Interviewer: The target is a cysteine methyltransferase from an Actinomycetes bacterium, possibly just one domain of it.

Target sequence: MLDIIRSLREGEVVTYGDIAHDAGYPGLARHVGHLLASTNEALAWWRVVNSMGRLVPGSEAEQRALLAAEGVLCAGDRVRSANYGRFSSRS

Starting nanobody, numbered sequentially: QVQLVESGGALVQPGGSLRLSCAASGFIDNIQRMRWYRQAPGKEREWVAGMEVAENATSYEDSVKGRFTISRDDARNTVYLQMNSLKPEDTAVYYCNVKMSEDYWGQGTQVTVSS

Co-folded model of the target and the binder:
């Protein structure tokens, strides 16, 4: 799971489920959330959202600001469009 | 054990500037994020500015963008918040937060913007 998160790049948005699936653990999306919360490694956590595009509860303003600097558009507490990943303009 | 100590809070006039400092001491390992929050009387604590070690990214709450600058001095284990063009609305207790494996918080420093 960590290697997949490390490979995320500027303007890319994925879901917790995407990371779990790509790591070979489909259905373990909550473990990705726990991993991001408990790791001692600096990771681009703001590039990960839930399956509905919702930002991290309690960190929405911070996450939105980080995403906006990468050209990712949000509407309220949801990602609207991103340059790469699940919320790219072609999805 | 990590301890954070904020300093630099003061009474200033509108339009003035202040620089807040947050000095970290103890066993410092793998800092992930450095942030400033603030809490005005009767309000919930709100995020003001952040610096992510991943990507070396800085971010700001909309009302302070262009006026506040977060920075760090790695040699001194210190995080700064430069506050320019201060407004009465900026009056609050300012808190430093540093995320390693756990979140660490300072005691807060009072900033008062009043004529």
């Amino acid at each position: 799971m960590l290697d997949i998160i490390r490979s995320l790049r500027e303007g890319e948005v994925v879901t917790y489920g995407d990371i779990a699936h790509d790591a070979g653990y489909p259905g373990l999306a909550r473990h990705v959330g726990h991993l991001l919360a408990s790791t001692n490694e600096a990771l681009a956590w703001w590039r990960v959202v839930n399956s509905m595009g919702r930002l991290v509860p309690g960190s929405e303003a911070e996450q939105r600001a980080l995403l906006a600097a990468e050209g990712v558009l949000c509407a309220g507490d949801r990602v609207r469009s991103a340059n790469y990943g699940r919320f790219s303009s072609r999805s | 054990q990590v301890q954070l100590v904020e300093s630099g809070g003061a009474l200033v006039q509108p339009g003035g500037s202040l620089r807040l400092s947050c000095a970290a001491s103890g066993f410092i390992d793998n800092i992930q994020r450095m942030r400033w929050y603030r809490q005005a009387p009767g309000k919930e604590r709100e995020w003001v500015a952040g610096m992510e070690v991943a990507e070396n990214a800085t971010s700001y709450e909309d009302s302070v963008k262009g006026r506040f600058t977060i920075s760090r001095d790695d040699a001194r284990n210190t995080v700064y918040l430069q506050m320019n063009s201060l407004k009465p609305e900026d009056t609050a207790v300012y808190y430093c937060n540093v995320k390693m494996s756990e979140d660490y918080w300072g005691q807060g420093t009072q900033v008062t913007v009043s004529s």

Designer: All structures and binding outcomes here are computed predictions, not measurements.

Interviewer: What happens with R35S and S59G in the binder?

Designer: Predicted binding is reduced. R35 in CDR1 loses its salt bridge to target E62, and glycine at CDR2 position 59 hardly reaches target A65 and L66, where serine rested. The pose shifts, and binder Q32 loses contact with target N40. Either shortened side chain could be responsible, so the starting design remains the parent sequence.

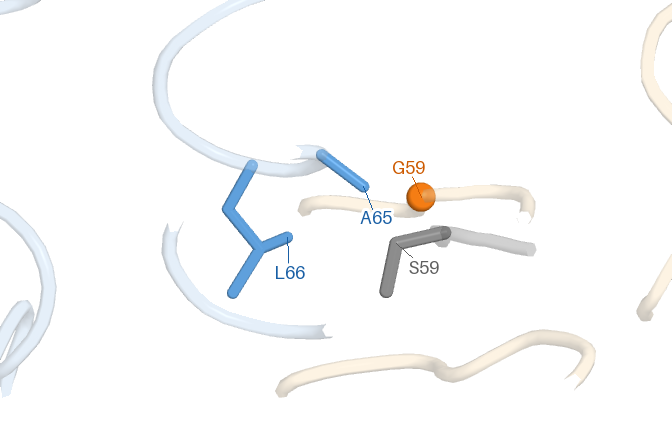
S59G beside target A65 and L66, with the old side chain gray, the new one orange and target residues blue. In every panel, a dashed line is a polar contact in that particular model; some don't hold up in repeat predictions, and the text doesn't count them.

Interviewer: And S101R, in CDR3?

Designer: That gives a predicted gain. Serine has no consistent contact, whereas arginine hydrogen-bonds to the backbone of target S38 and lies against N40. Its length probably lets it bridge a gap that serine cannot. This candidate becomes the parent sequence.

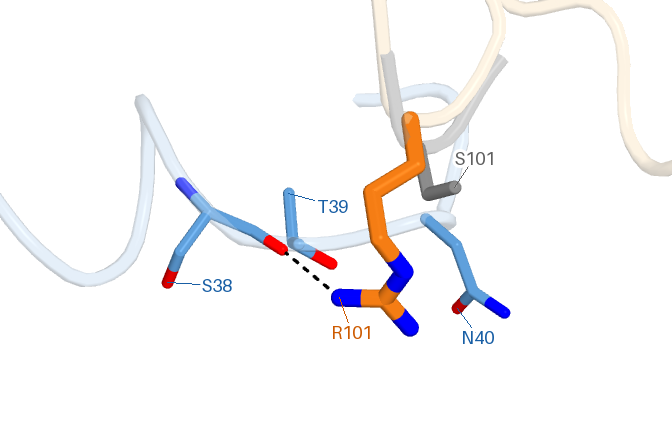
S101R with target S38, T39 and N40.

Interviewer: How does E52D with A54L fare in CDR2?

Designer: It is a large predicted loss, with no reliable placement of the binder. In the parent sequence, E52 hydrogen-bonds to target W45 and nestles against W45, W46 and L66, while A54 touches target A42, L43 and W46. Aspartate may be too short for that hydrogen bond, or branched leucine may fit poorly. Neither is kept.

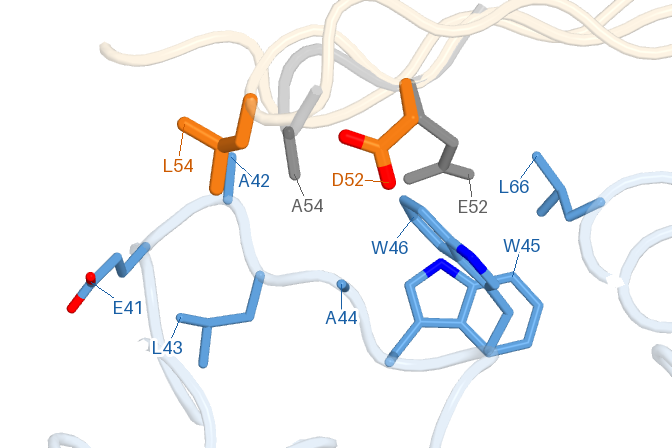
E52D and A54L, overlaid on the earlier pose, near target A42, L43, W45, W46 and L66.

Interviewer: What about A54R alone?

Designer: Predicted binding is essentially unchanged. Arginine hydrogen-bonds to the backbone of target R6 and contacts A42, L43 and A44, but gives up W46 and approaches the positive R47. Binder R35 gains packing against target E62, while binder V53 and A57 lose their contacts with target A42 and W46. These effects seem to cancel, and the parent sequence stands.

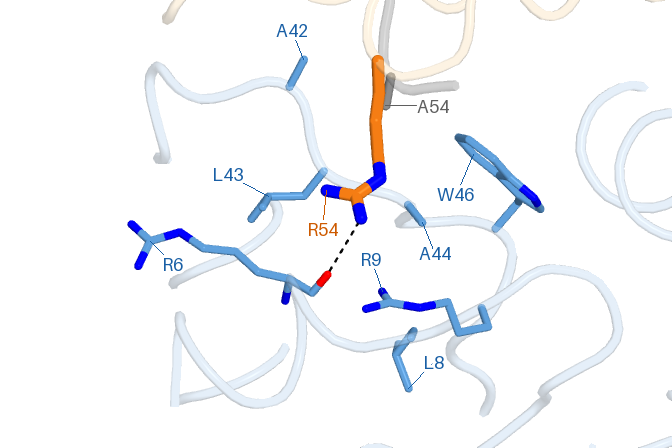
A54R with target R6, A42, L43, A44 and W46.

Interviewer: Suppose the binder takes N30L and E52G.

Designer: Predicted binding is sharply reduced, and no dependable pose emerges. N30 in CDR1 only grazes target N40, but glycine at 52 removes the whole side chain that meets target W45, W46 and L66. I suspect E52G, though the pair prevents a firm assignment. Both are dropped.

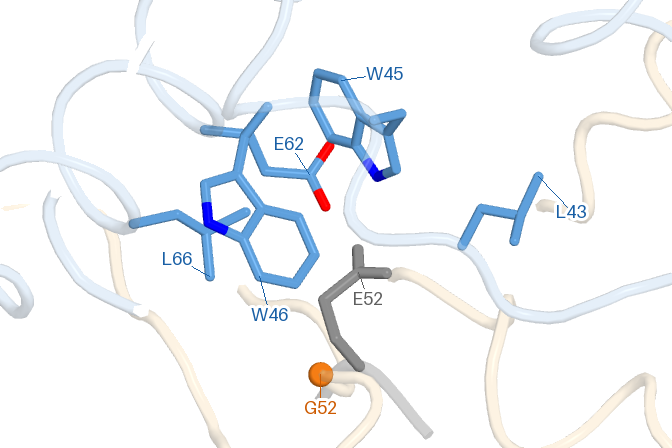
E52G with target W45, W46, E62 and L66.

Interviewer: What do V53S and A57K do in CDR2?

Designer: Together they improve predicted binding. Lysine keeps alanine's contact with target W46 and adds salt bridges to E10 and E70, despite the nearby positive R47. Serine at 53 largely gives up valine's contact with target A42, and binder S59 loses target A65. Charge pairing is a plausible explanation, but neither substitution is isolated. Both enter the parent sequence.

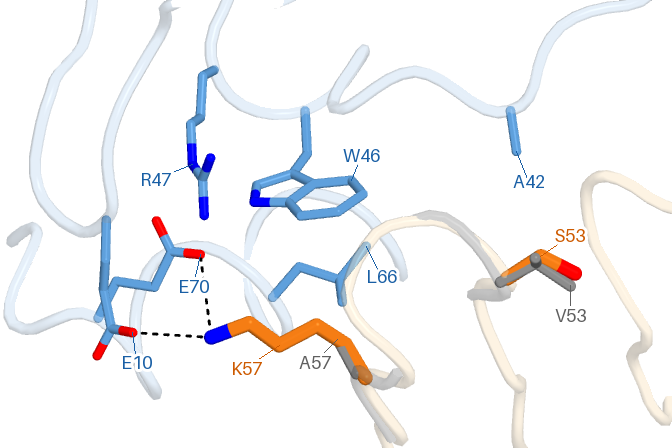
A57K and V53S with target E10, A42, W46, R47 and E70.

Interviewer: And R33F in CDR1?

Designer: A large predicted loss follows. R33 lies against target W45, and with phenylalanine there is no trustworthy pose. Arginine can lay its flat, charged end against an aromatic ring, so its charge or flexible reach may matter, although that one contact does not explain so big an effect. R33 stays.

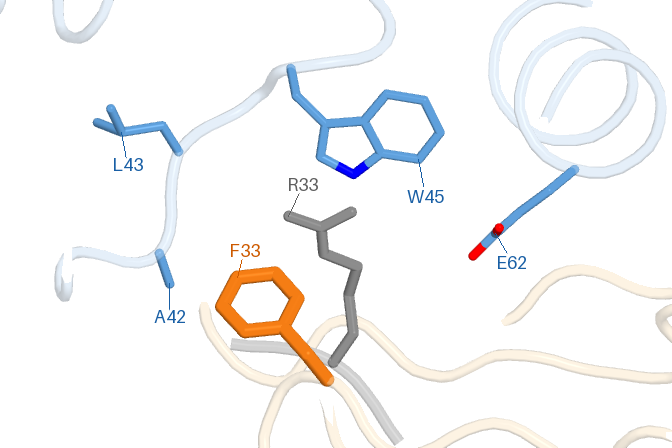
R33F, overlaid on the earlier pose, near target A42, L43, W45 and E62.

Interviewer: How does the binder respond to K57P?

Designer: Predicted binding stays about level. Proline loses the salt bridges to target E10 and E70, but keeps W46, adds L66 and avoids the like charge of R47. Compact nonpolar packing apparently compensates, so those salt bridges are not indispensable. The parent sequence keeps lysine.

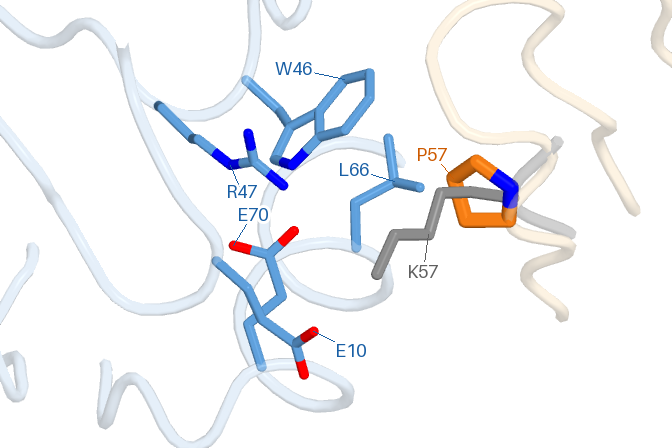
K57P with target E10, W46, R47, L66 and E70.

Interviewer: What comes of R35E with E52D?

Designer: Predicted binding falls steeply, leaving the pose uncertain. R35E would replace the salt bridge to target E62 with two facing negative charges, while E52D shortens the side chain that hydrogen-bonds to target W45. Either could be damaging, and neither is carried forward.

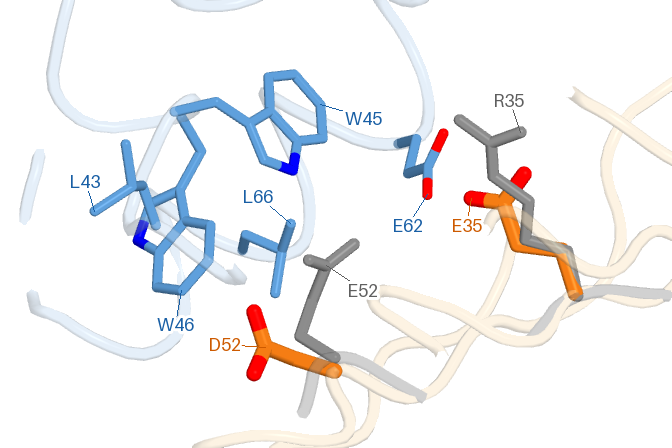
E52D and R35E, overlaid on the earlier pose, near target W45, W46, E62 and L66.

Interviewer: And Q32F with E52L?

Designer: This is a large predicted loss, without a credible pose. Q32 in CDR1 hydrogen-bonds to the backbone of target T39 and sits along the loop at E41 and A42, while E52 hydrogen-bonds to target W45. Neither new side chain can make those bonds, and hydrophobic bulk seems not to compensate. The parent sequence is retained.

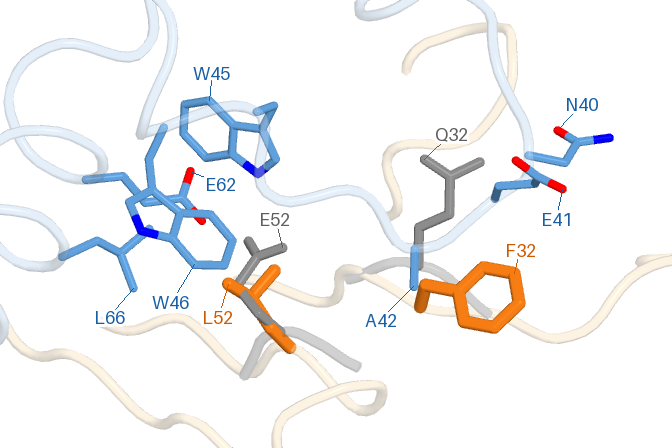
Q32F and E52L with target N40, E41, A42, W45, W46 and L66.

Interviewer: What about N30V together with A54R?

Designer: Predicted binding is improved. Valine packs against target N40, which asparagine only brushed. Arginine again hydrogen-bonds to the backbone of target R6 and contacts A42, L43 and A44, this time keeping W46 as well. A54R was neutral earlier, so the difference may come from V30 or from the intervening changes at binder positions 53 and 57. Both substitutions join the parent sequence.

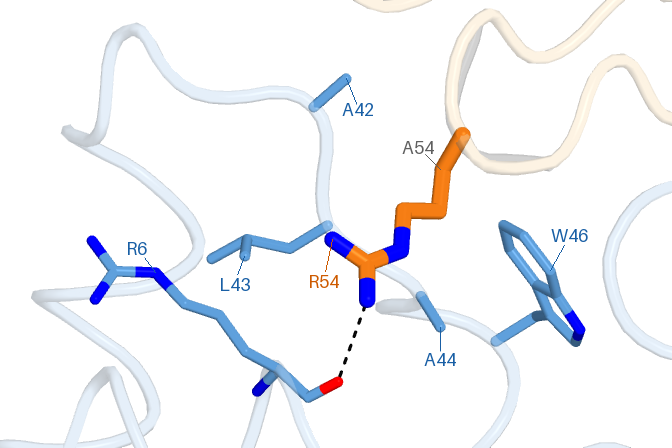
A54R with target R6, A42, L43, A44 and W46.

Interviewer: How do Q32P and E55S turn out?

Designer: They bring a large predicted loss, and the binder has no settled placement. Proline cannot make glutamine's hydrogen bond to target T39 and may distort CDR1. Serine in CDR2 would relieve E55's proximity to the negative target E10 and E70, but forfeits its salt bridge with R47. The effects cannot be separated, and both are discarded.

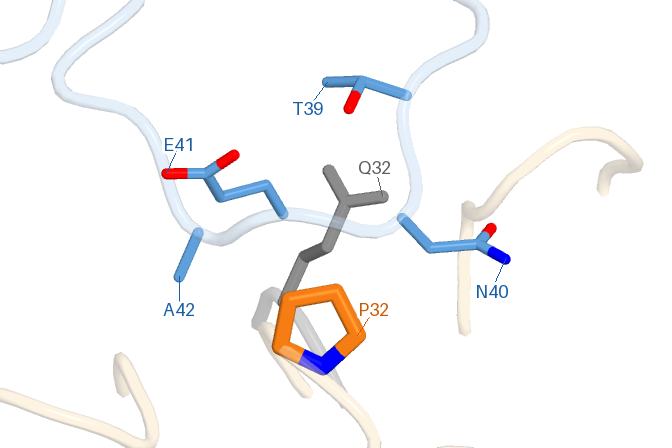
Q32P with target T39, N40, E41 and A42.

Interviewer: What happens with R54P and K57Y?

Designer: Predicted binding is greatly reduced, with no convincing pose. Proline cannot reach the backbone of target R6, and tyrosine gives up the salt bridges to E10 and E70. Yet alanine at 54 and proline at 57 do without those bonds, so a constrained CDR2 backbone or crowding near target W46 seems likelier. The parent sequence holds.

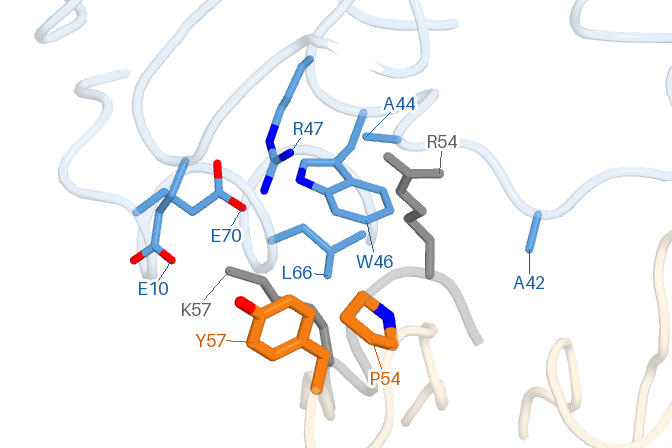
R54P and K57Y, overlaid on the earlier pose, near target E10, A42, A44, W46 and E70.

Interviewer: And R35Y by itself?

Designer: It gives a predicted loss. Tyrosine still rests against target E62 but cannot form a salt bridge. Binder Y37 gains a hydrogen bond to E62, and binder D29 one to target N40, while binder Q32 loses its hold on target T39 and E41. The rearrangement apparently fails to replace the charge pair, so R35 stays.

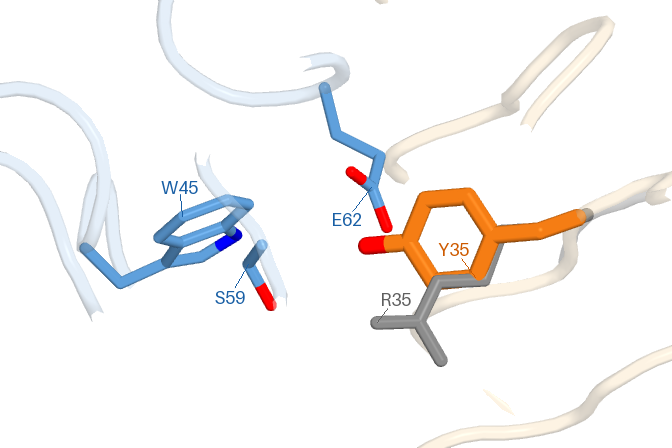
R35Y with target W45, S59 and E62.

Interviewer: What does the reversal R54A do?

Designer: Predicted binding is reduced. Alanine still touches target A42, L43 and W46, but loses A44 and the backbone hydrogen bond to R6. This isolates a contribution from arginine in the present parent sequence, probably through its longer reach, even though it made little difference earlier. R54 is kept.

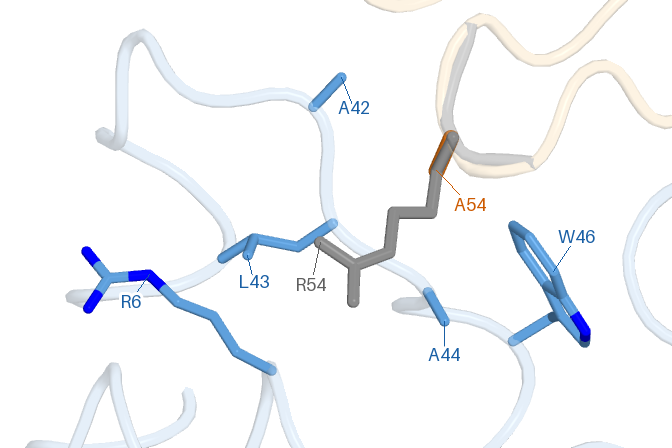
R54A with target R6, A42, L43, A44 and W46.

Interviewer: And E52N with E55M?

Designer: The result is a large predicted loss, with the pose unresolved. Asparagine is polar but shorter than glutamate and may miss target W45, while methionine cannot form a salt bridge with target R47. Easing the like-charge contacts of both glutamates does not appear to make up for that. Neither substitution is adopted.

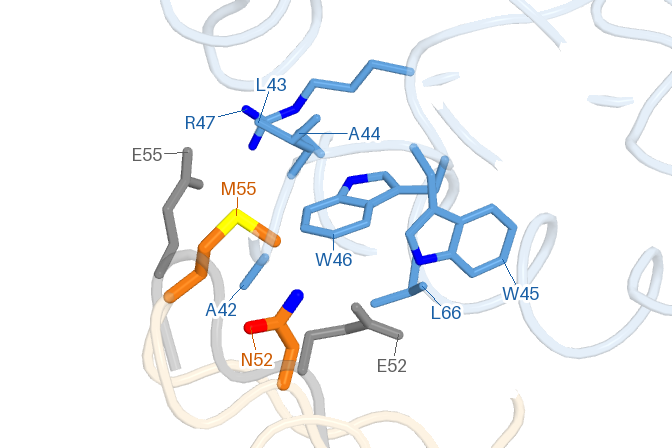
E52N and E55M, overlaid on the earlier pose, near target W45, W46, R47 and L66.

Interviewer: Which design comes out best overall?

Designer: The one carrying N30V, V53S, A54R, A57K and S101R. It shows a large predicted gain over the start, with a confidently modelled interface.

Final sequence: QVQLVESGGALVQPGGSLRLSCAASGFIDVIQRMRWYRQAPGKEREWVAGMESRENKTSYEDSVKGRFTISRDDARNTVYLQMNSLKPEDTAVYYCNVKMREDYWGQGTQVTVSS

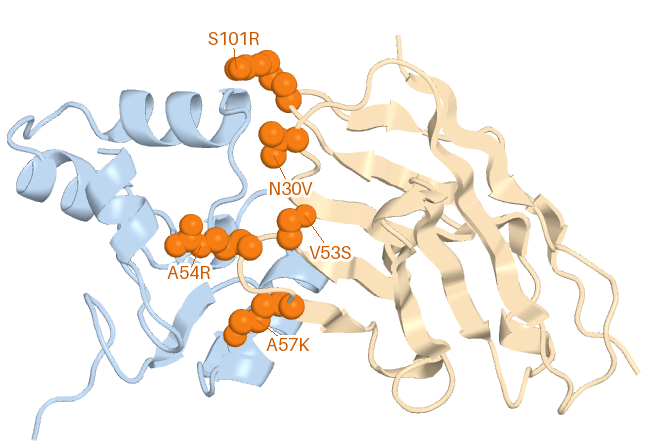
The whole final complex, with the target pale blue, the binder pale orange and side chains that differ from the start as orange spheres.

Interviewer: What does this target want from a binder?

Designer: The predictions favor keeping binder R33 and E52 against target W45, and a positive R35 opposite target E62. They also favor retaining Q32 at the backbone of target T39 and E55 beside target R47. The evidence for Q32, E52 and E55 comes only from paired substitutions, though every candidate that alters E52 loses heavily. Framework W47 rests on target A61, E62 and A65 and is never varied.

Further predicted gains come from long arginines reaching target backbone: binder R101 to S38 and, depending on its surroundings, R54 to R6. Binder position 57 accepts either lysine for charge pairing or proline for packing near target W46. V30 and S53 belong to improved candidates without clear individual credit.

The predictions argue against aromatic replacements for R33 or R35, shortening E52 or making it nonpolar, and combining proline at 54 with tyrosine at 57.